The target was a bacterial acylphosphatase: MPTVHYIIAGTVQGVGFRRFVMLNAQRLGLRGFVANLEDGTVECVAQGDMDTISELEMLLRQGPHHSDVTSITCTDVDNSRTYTQFRII

The starting antibody Fv, numbered sequentially along each chain: VH: QVQLLESGAELARPGASVKLSCKASGYDFGLYFMQWVRQRPGQGLEWIGAILPEFDLIRYSQKFKGKATLTADTSSSTASMQLSSLASEDSAVYYCARIEFYKDYWGQGTSVTVSS VL: DIQMTQSPSSLSASLGGKVTITCKANQDIGKYLAWYQHKPGKGPRLLIYYSSRLASGISSRFSGSGSGRDYSFSISNLEPEDAATYYCLQLYSPVNTFGGGTKLEIK

A model of the two together, with the target as the first chain:
């Protein structure tokens, strides 16, 4: 199952970004997680259909009100783990 | 089944305002962007703006800032666009659409005619 | 707003032929580009998304390619019903932008 790892930089913590990601990923039927990292970035792992992952990536660039995404780094993951839901961690 | 039903044709005087509506059914209205697009006679498609109701997230093309105002009422699953200070160049067919990355749904279009 | 320059603005082609239409963005749009068909009296119809992926139910006579700023769309084995106006749409920015359109006539 395709899995992509994202690091999102910018004004992305404290602005509702993780909730925005979780709700959109869940409606898209994606699995994985979103988390704040100590360096001020947001980490997102999305697992599912590649068309749906690509739609989530488009949404990551938009972000919620008051966010400002300055960069997104993505990496395809050779992932043996299967996620059963999408969570904030 | 996703359906977008737009309000009826509008006839307006220059300088007036109109409010167009788009009633959605068959999906969770608040979680998807609703876009507005117009086509003037003999012209191409113009993207106006979009709203994501759950997040009150609203985007406008630069051309339509001050012209269009997007709102949504999640209790009635209705998106609305108010067009202000109407001029003859605002005569067009206006579409609401749910444009997703790999699929989309379009309303039937609403004709707006501004006559002097 | 991102500018999309679509060309040609019109073209005429024969049944069974092939046409190619291009769109150029004024910045990298990461393949977030769709192609639409629009006929009078009907709503726009999605043909291609993500630069090259065929939308559900669309004939493989339609194809797309490109990355970065430069994108192409082609129709092969032209049929009479392909007479329409075609548009690209960038979805990279939260503010989307259509290209100016290409009117295709079948002679």
């Amino acid at each position: 199952m395709p899995t992509v790892h994202y690091i999102i930089a910018g004004t992305v913590q404290g602005v509702g970004f993780r909730r925005f990601v979780m709700l959109n990923a869940q409606r898209l039927g994606l699995r994985g997680f979103v988390a704040n990292l100590e360096d001020g970035t947001v980490e997102c792992v999305a697992q599912g259909d590649m068309d749906t992952i690509s739609e989530l990536e488009m949404l990551l660039r938009q972000g919620p009100h008051h966010s400002d995404v300055t960069s997104i780094t993505c990496t395809d993951v050779d992932n043996s783990r299967t996620y059963t839901q999408f969570r904030i961690i | 089944q996703v359906q977008l039903l737009e309000s009826g044709a509008e006839l307006a005087r220059p300088g007036a305002s109109v409010k167009l509506s788009c009633k959605a059914s068959g999906y969770d209205f608040g979680l998807y962007f609703m876009q507005w697009v117009r086509q003037r006679p003999g012209q191409g498609l113009e993207w106006i703006g979009a709203i994501l109701p759950e997040f009150d997230l609203i985007r406008y093309s630069q051309k339509f800032k001050g012209k269009a105002t997007l709102t949504a009422d999640t209790s009635s699953s209705t998106a609305s666009m108010q067009l202000s200070s109407l001029a003859s160049e605002d005569s067009a067919v206006y579409y609401c659409a749910r444009i997703e990355f790999y699929k989309d749904y379009w309303g039937q279009g609403t004709s707006v005619t501004v006559s002097s | 707003d991102i500018q999309m320059t679509q060309s040609p603005s019109s073209l005429s082609a024969s049944l069974g032929g092939k046409v190619t239409i291009t769109c150029k963005a004024n910045q990298d749009i990461g393949k977030y580009l769709a192609w639409y068909q629009h006929k009078p009296g009907k709503g726009p119809r999605l043909l291609i998304y993500y630069s090259s992926r065929l939308a559900s139910g669309i004939s493989s006579r339609f194809s797309g390619s490109g990355s970065g700023r430069d994108y192409s769309f082609s129709i092969s084995n032209l049929e009479p019903e392909d007479a329409a106006t075609y548009y690209c749409l960038q979805l990279y920015s939260p503010v989307n932008t259509f290209g100016g359109g290409t009117k295709l006539e079948i002679k």

All structures and binding effects described here were predicted by computation, and none was measured.

## Design 1: heavy L31I

Heavy L31I scored far below the starting Fv, the initial reference. Leu31, in CDR-H1, had hydrogen-bonded through its backbone to target Arg27. With isoleucine, the complex could not be modelled reliably. Branching beside the backbone may have disturbed the loop, but no contacts were available to check this.

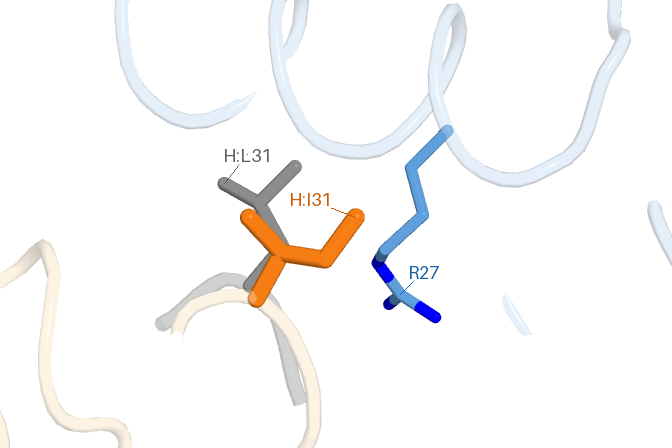
Heavy L31I is shown near target Arg27, with the old side chain gray, the new one orange and target residues blue. The close-ups each come from a single predicted structure, whose polar contacts are dashed; the text counts only contacts that most of the models share.

## Design 2: heavy L57M

Heavy L57M reduced predicted binding. In CDR-H2, leucine had rested against target Pro64, and the longer methionine also reached Phe20 and His65. However, heavy Phe33 lost its packing on target Leu59 and Gln62, which may have cost more than the extra reach gained.

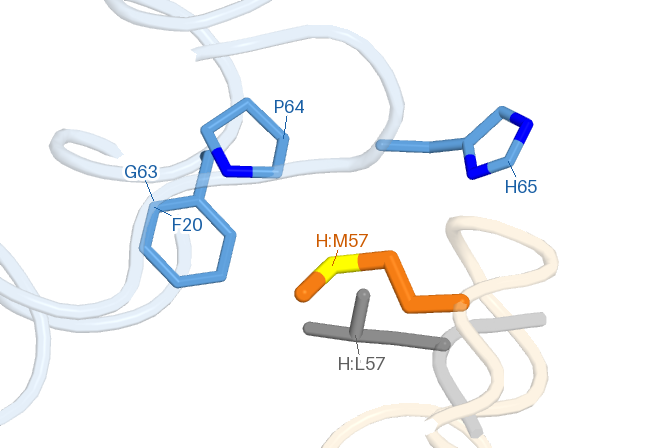
Heavy L57M is shown with target Phe20, Gly63, Pro64 and His65.

## Design 3: heavy Y32W and L57Y, light Y92K

Heavy Y32W and L57Y with light Y92K came out far behind in the prediction. Heavy Tyr32 (CDR-H1) had packed against target Arg27 and heavy Leu57 against Pro64, while light Tyr92 (CDR-L3) had packed against and hydrogen-bonded to Arg61. No dependable binding mode emerged. Crowding by larger rings or lysine's repulsion of Arg61 were possible, but could not be separated.

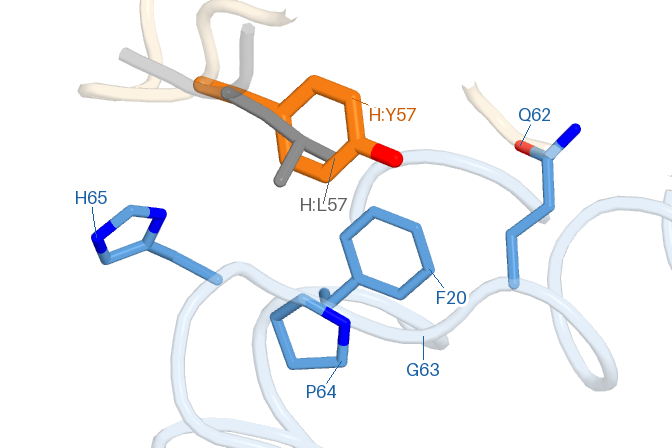
Heavy L57Y is shown with target Phe20 and the Gln62–His65 stretch.

## Design 4: heavy F55Y

Heavy F55Y was predicted to destabilize the complex severely. Phe55, in CDR-H2, had lain against Phe20 and Leu23 on a target helix. The tyrosine version could not be placed with confidence. Its hydroxyl may have been hard to accommodate on this nonpolar patch.

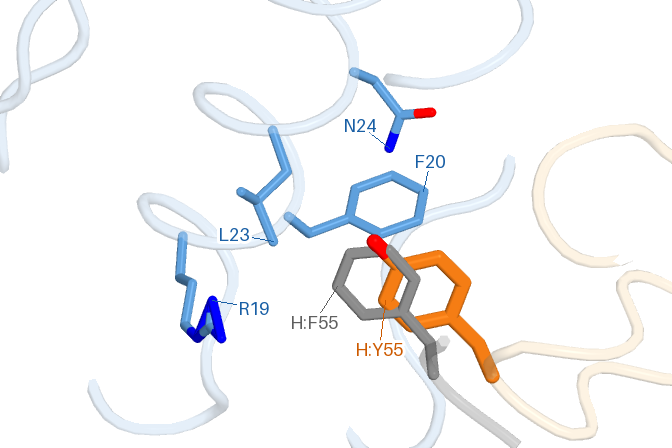
Heavy F55Y is shown with target Arg19, Phe20, Leu23 and Asn24.

## Design 5: heavy L52Y and Y102Q, light Y32T

With heavy L52Y and Y102Q plus light Y32T, predicted binding was essentially unchanged, and the reference stayed. In CDR-H2, Leu52 had only grazed target Phe20, whereas tyrosine packed on Phe20 and Asn24 and hydrogen-bonded to the latter. Heavy Phe55 also reached target Pro64. Heavy position 102 (CDR-H3) remained marginal, near target Asp51, Thr52 and Glu55. In CDR-L1, threonine kept Tyr32's packing on target Met58 but lost its hydrogen bonds to Glu57 and the Ser54 backbone. Gains and losses may have cancelled.

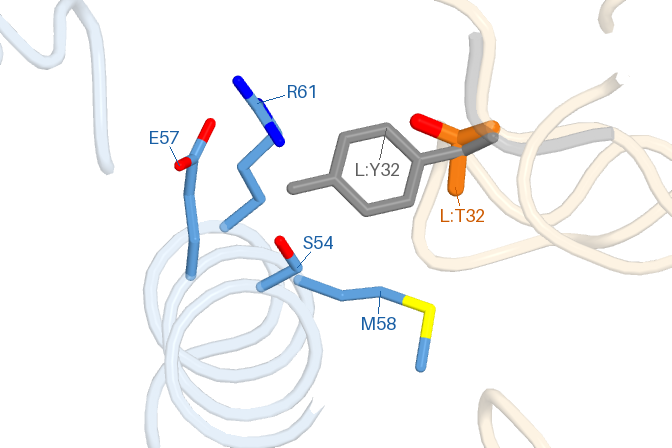
Light Y32T is shown with target Ser54, Glu57, Met58 and Arg61.

## Design 6: light R53K

Light R53K scored above the reference and replaced it. Arginine and lysine at this CDR-L2 position each formed a salt bridge with target Asp51. Lysine's smaller charged group may have fitted better, though the contacts did not account for the gain.

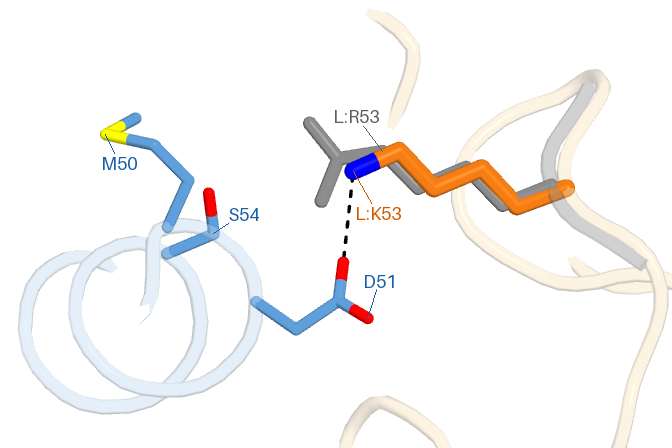
Light R53K is shown with target Met50, Asp51 and Ser54.

## Design 7: heavy L57I and F101L, light N96W

Heavy L57I and F101L with light N96W improved predicted binding, and all were carried forward. Heavy Ile57 packed on target Phe20 and Pro64, which leucine only brushed in the reference model. In CDR-H3, Leu101 retained phenylalanine's packing on target Ser54, Glu55 and Met58, lost Asp51, and added a hydrogen bond from its backbone to Glu55. In CDR-L3, Trp96 reached target Met58, where asparagine had made no lasting contact.

Heavy Glu100 and Tyr102 also settled against target Glu55 and Asp51, respectively, and the light Pro94 backbone hydrogen-bonded to Gln62. Fuller burial of the nonpolar Met58 plausibly helped, but no edit could be credited alone.

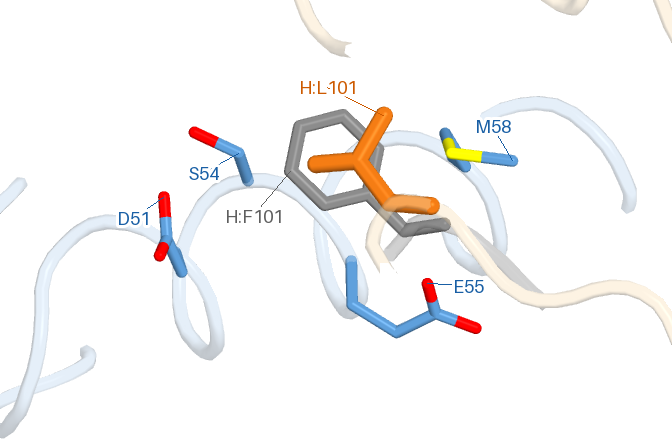
Heavy F101L is shown with target Asp51, Ser54, Glu55 and Met58.

## Design 8: light Y32L

Light Y32L came out behind in the prediction. Tyrosine had packed on target Glu57 and Met58 and hydrogen-bonded to Glu57 and the Ser54 backbone. Leucine kept only the Met58 contact. Heavy Leu101 also slipped off Met58, although heavy Glu100 gained a salt bridge with target Arg27. Reduced coverage of this helix was a likely cost.

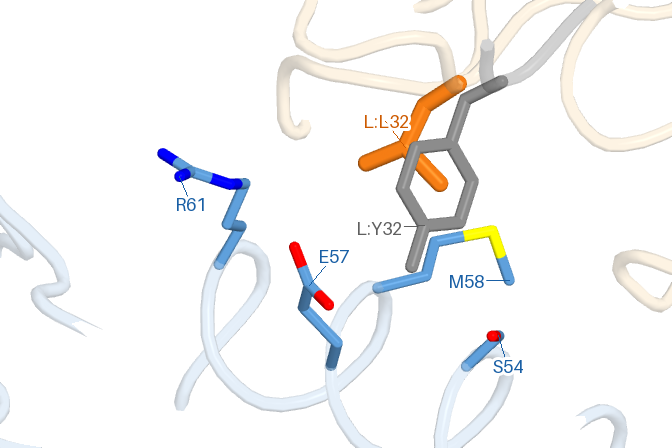
Light Y32L is shown with target Ser54, Glu57, Met58 and Arg61.

## Design 9: light Y50F

Light Y50F scored level with the reference and was not kept. Either ring at this CDR-L2 position merely skimmed target Ser54, suggesting that the hydroxyl contributed little.

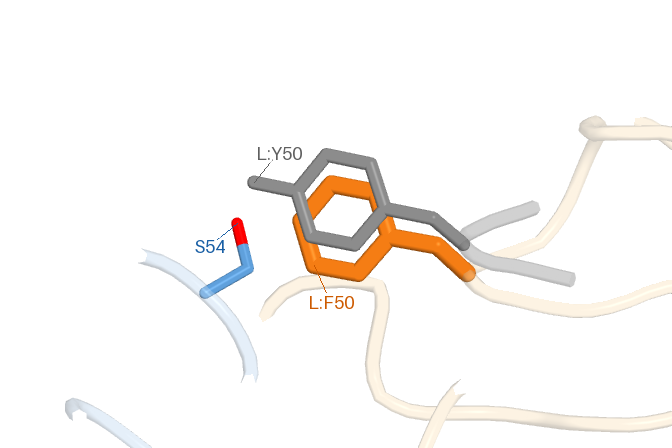
Light Y50F is shown beside target Ser54.

## Design 10: heavy L31H and E100N, light Y32N

Heavy L31H and E100N with light Y32N sharply reduced predicted binding. Heavy His31 packed on target Arg27 in place of leucine's backbone hydrogen bond. In CDR-H3, heavy Asn100 removed a like-charge pairing with target Glu55 and hydrogen-bonded to Asp51 and Glu55. Light Asn32 left tyrosine's site on target Ser54, Glu57 and Met58 for Arg61 and the Ile72 backbone.

The whole binder shifted. Heavy Tyr32 moved from target Arg27 to Glu55, heavy Glu54 lost its salt bridge with Arg19, and heavy Phe55 left Leu23. New contacts, including heavy Leu52 on target Phe20 and Leu59, apparently did not compensate. Which edit drove the shift was unresolved.

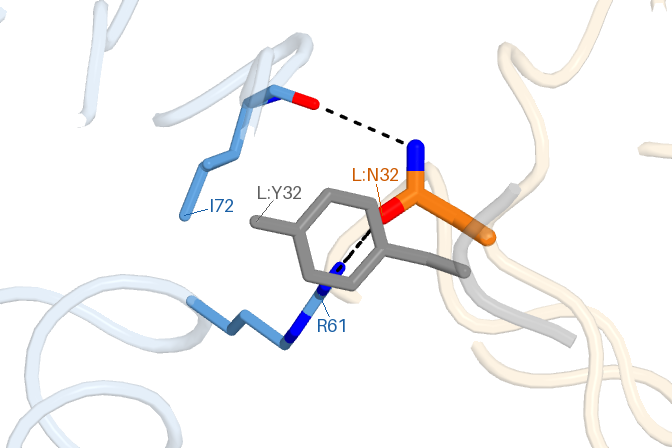
Light Y32N is shown with target Arg61 and Ile72, with the old binder overlaid on the new pose.

## Design 11: heavy E54F

Heavy E54F was predicted to stabilize the complex and gave the new reference. It removed the CDR-H2 salt bridge with target Arg19, and the phenylalanine made only glancing contact with Arg19 and Leu23. Heavy Leu31 gained packing on target Arg27. The contacts explained little, but the salt bridge may have been worth less than the cost of stripping water from the glutamate.

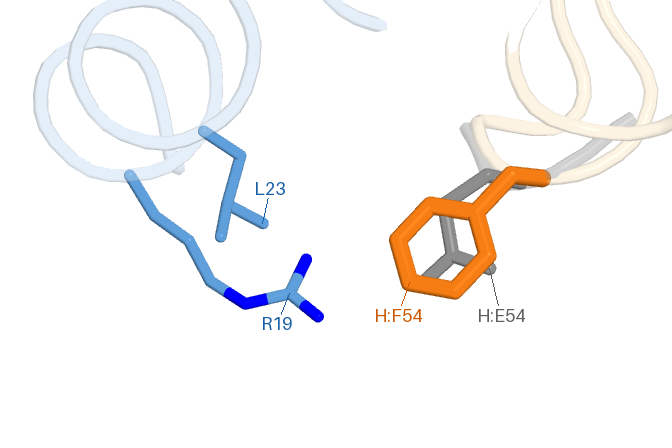
Heavy E54F is shown with target Arg19 and Leu23.

## Design 12: light Y49V

Light Y49V scored below the reference. This framework tyrosine had packed against and hydrogen-bonded to target Asp51. Valine, short and without a hydroxyl, made no persistent contact. Heavy Glu100 lost its packing on target Glu55 and heavy Leu101 its hydrogen bond there, while heavy Ile57 gained His65. Tyr49 therefore seemed to support CDR-H3 as well as holding Asp51.

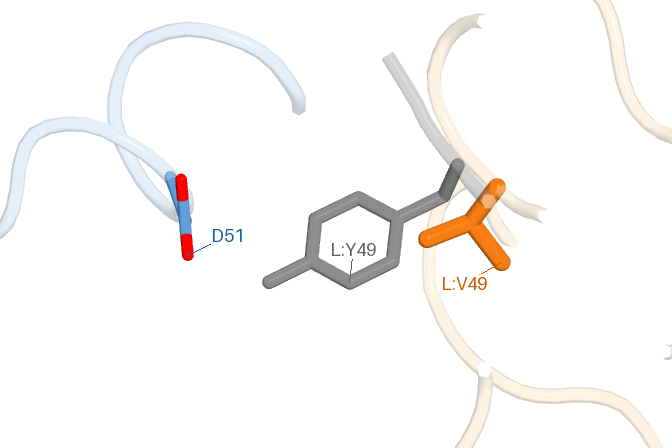
Light Y49V is shown beside target Asp51.

## Design 13: heavy F33M, light K53R and Y92N

Predicted binding was reduced by heavy F33M with light K53R and Y92N. In CDR-H1, methionine scarcely reached target Gln62, whereas phenylalanine had packed on Leu59 and Gln62. Light Arg53 kept the salt bridge to target Asp51, and light Asn92 added a hydrogen bond to Arg61 while keeping the packing there. Heavy Leu31 lost its hydrogen bond to target Arg27, and heavy Phe55 gained contact with Asn24. Losing the ring may have hurt, but so may restoring arginine, which had scored below lysine in design 6.

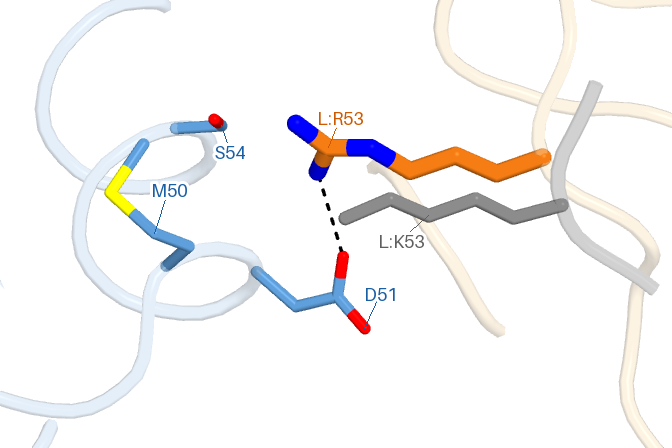
Light K53R is shown with target Met50, Asp51 and Ser54.

## Design 14: light Y32F

Light Y32F left predicted binding about the same, so tyrosine stayed. Phenylalanine gave up the hydrogen bonds to target Glu57 and the Ser54 backbone but preserved packing on Ser54, Glu57 and Met58. Compared with leucine in design 8, this suggested that the ring mattered more than the hydroxyl. Threonine's neutral result in design 5 may have depended on its accompanying edits.

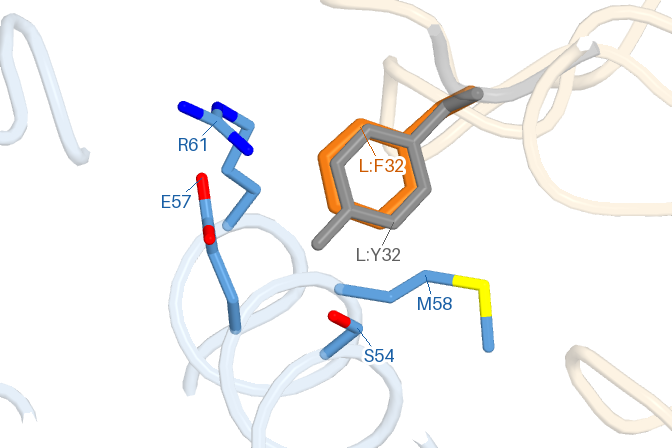
Light Y32F is shown with target Ser54, Glu57, Met58 and Arg61.

## Design 15: light Y50D

Light Y50D fell far behind in the prediction. Aspartate, like tyrosine, hardly met target Ser54, but its neighbours rearranged. Light Tyr32 lost its hold on Ser54, and heavy Leu101 its hydrogen bond to target Glu55. Light Lys31 gained a salt bridge with target Glu57, and light Tyr32 and Tyr92 made new contacts with Arg61. Since phenylalanine had been tolerated, the likely problem was losing the ring or adding negative charge near an already acidic helix.

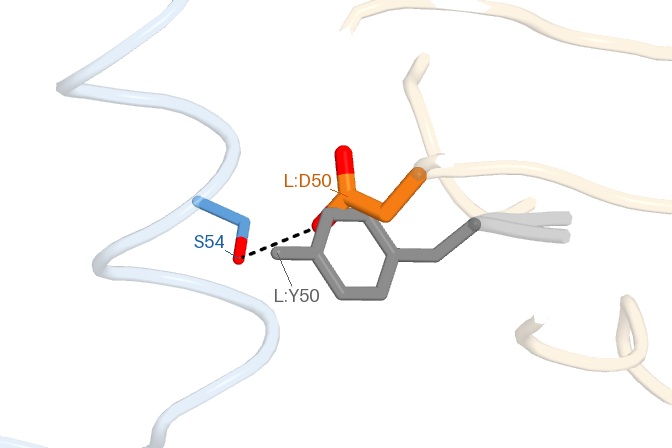
Light Y50D is shown beside target Ser54.

## Design 16: heavy I57V

Heavy I57V scored on a par with the reference and was not adopted. The shorter valine kept target Pro64 but lost Phe20, which heavy Leu52 picked up, perhaps compensating. Heavy Leu31 also lost its packing on target Arg27.

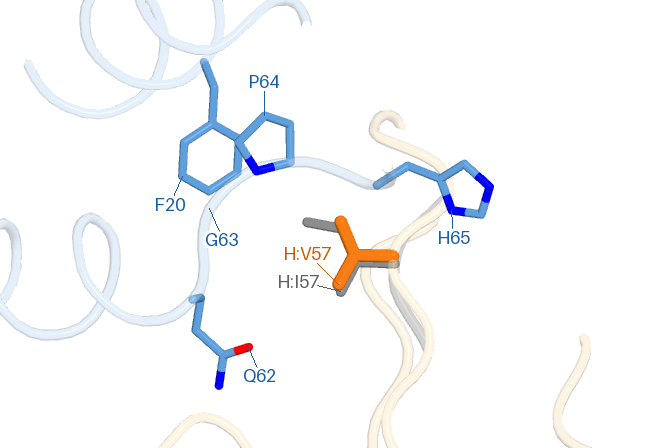
Heavy I57V is shown with target Phe20 and the Gln62–His65 stretch.

## Final design

Design 11 was the best overall and scored far above the start, with a confidently predicted interface. It carried heavy E54F, L57I and F101L, and light R53K and N96W.

Its sequences were: VH: QVQLLESGAELARPGASVKLSCKASGYDFGLYFMQWVRQRPGQGLEWIGAILPFFDIIRYSQKFKGKATLTADTSSSTASMQLSSLASEDSAVYYCARIELYKDYWGQGTSVTVSS VL: DIQMTQSPSSLSASLGGKVTITCKANQDIGKYLAWYQHKPGKGPRLLIYYSSKLASGISSRFSGSGSGRDYSFSISNLEPEDAATYYCLQLYSPVWTFGGGTKLEIK

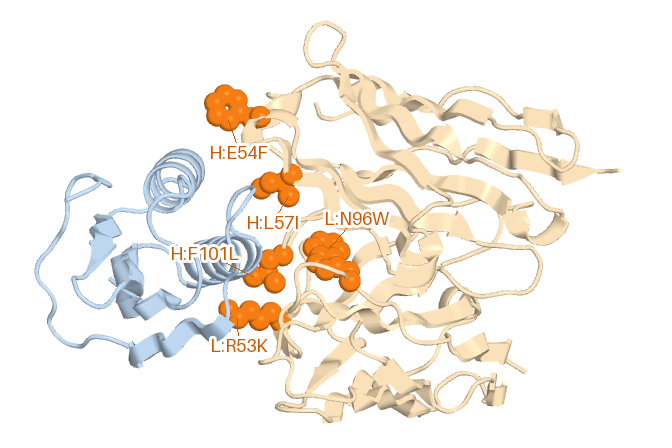
The final complex is shown with the target pale blue, the binder pale orange and the changed side chains as orange spheres.

## What the target wanted

The predictions favored hydrophobic cover over target Met58, supplied by heavy Leu101 and light Tyr32, Leu91 and Trp96, with an aromatic ring preferred at light 32. At target Asp51, they favored tyrosine at light 49 and lysine over arginine at light 53. Light 50 accepted tyrosine or phenylalanine.

On the nonpolar patch formed by target Phe20, Leu23 and Pro64, they favored phenylalanine at heavy 55 and a compact isoleucine or valine at heavy 57. At heavy 54, phenylalanine was preferred to a salt-bridging glutamate. Heavy Leu31 and Tyr32 held target Arg27, heavy Phe33 covered Leu59 and Gln62, light Tyr92 lay against Arg61, and heavy Arg59 and light Pro94 hydrogen-bonded to Gln62.

The predictions disfavored isoleucine at heavy 31, a hydroxyl at heavy 55, methionine at heavy 57, aspartate at light 50, and trading the rings at light 32 and 49 for smaller aliphatic side chains. Added polar contacts often brought no predicted gain when the surrounding packing loosened.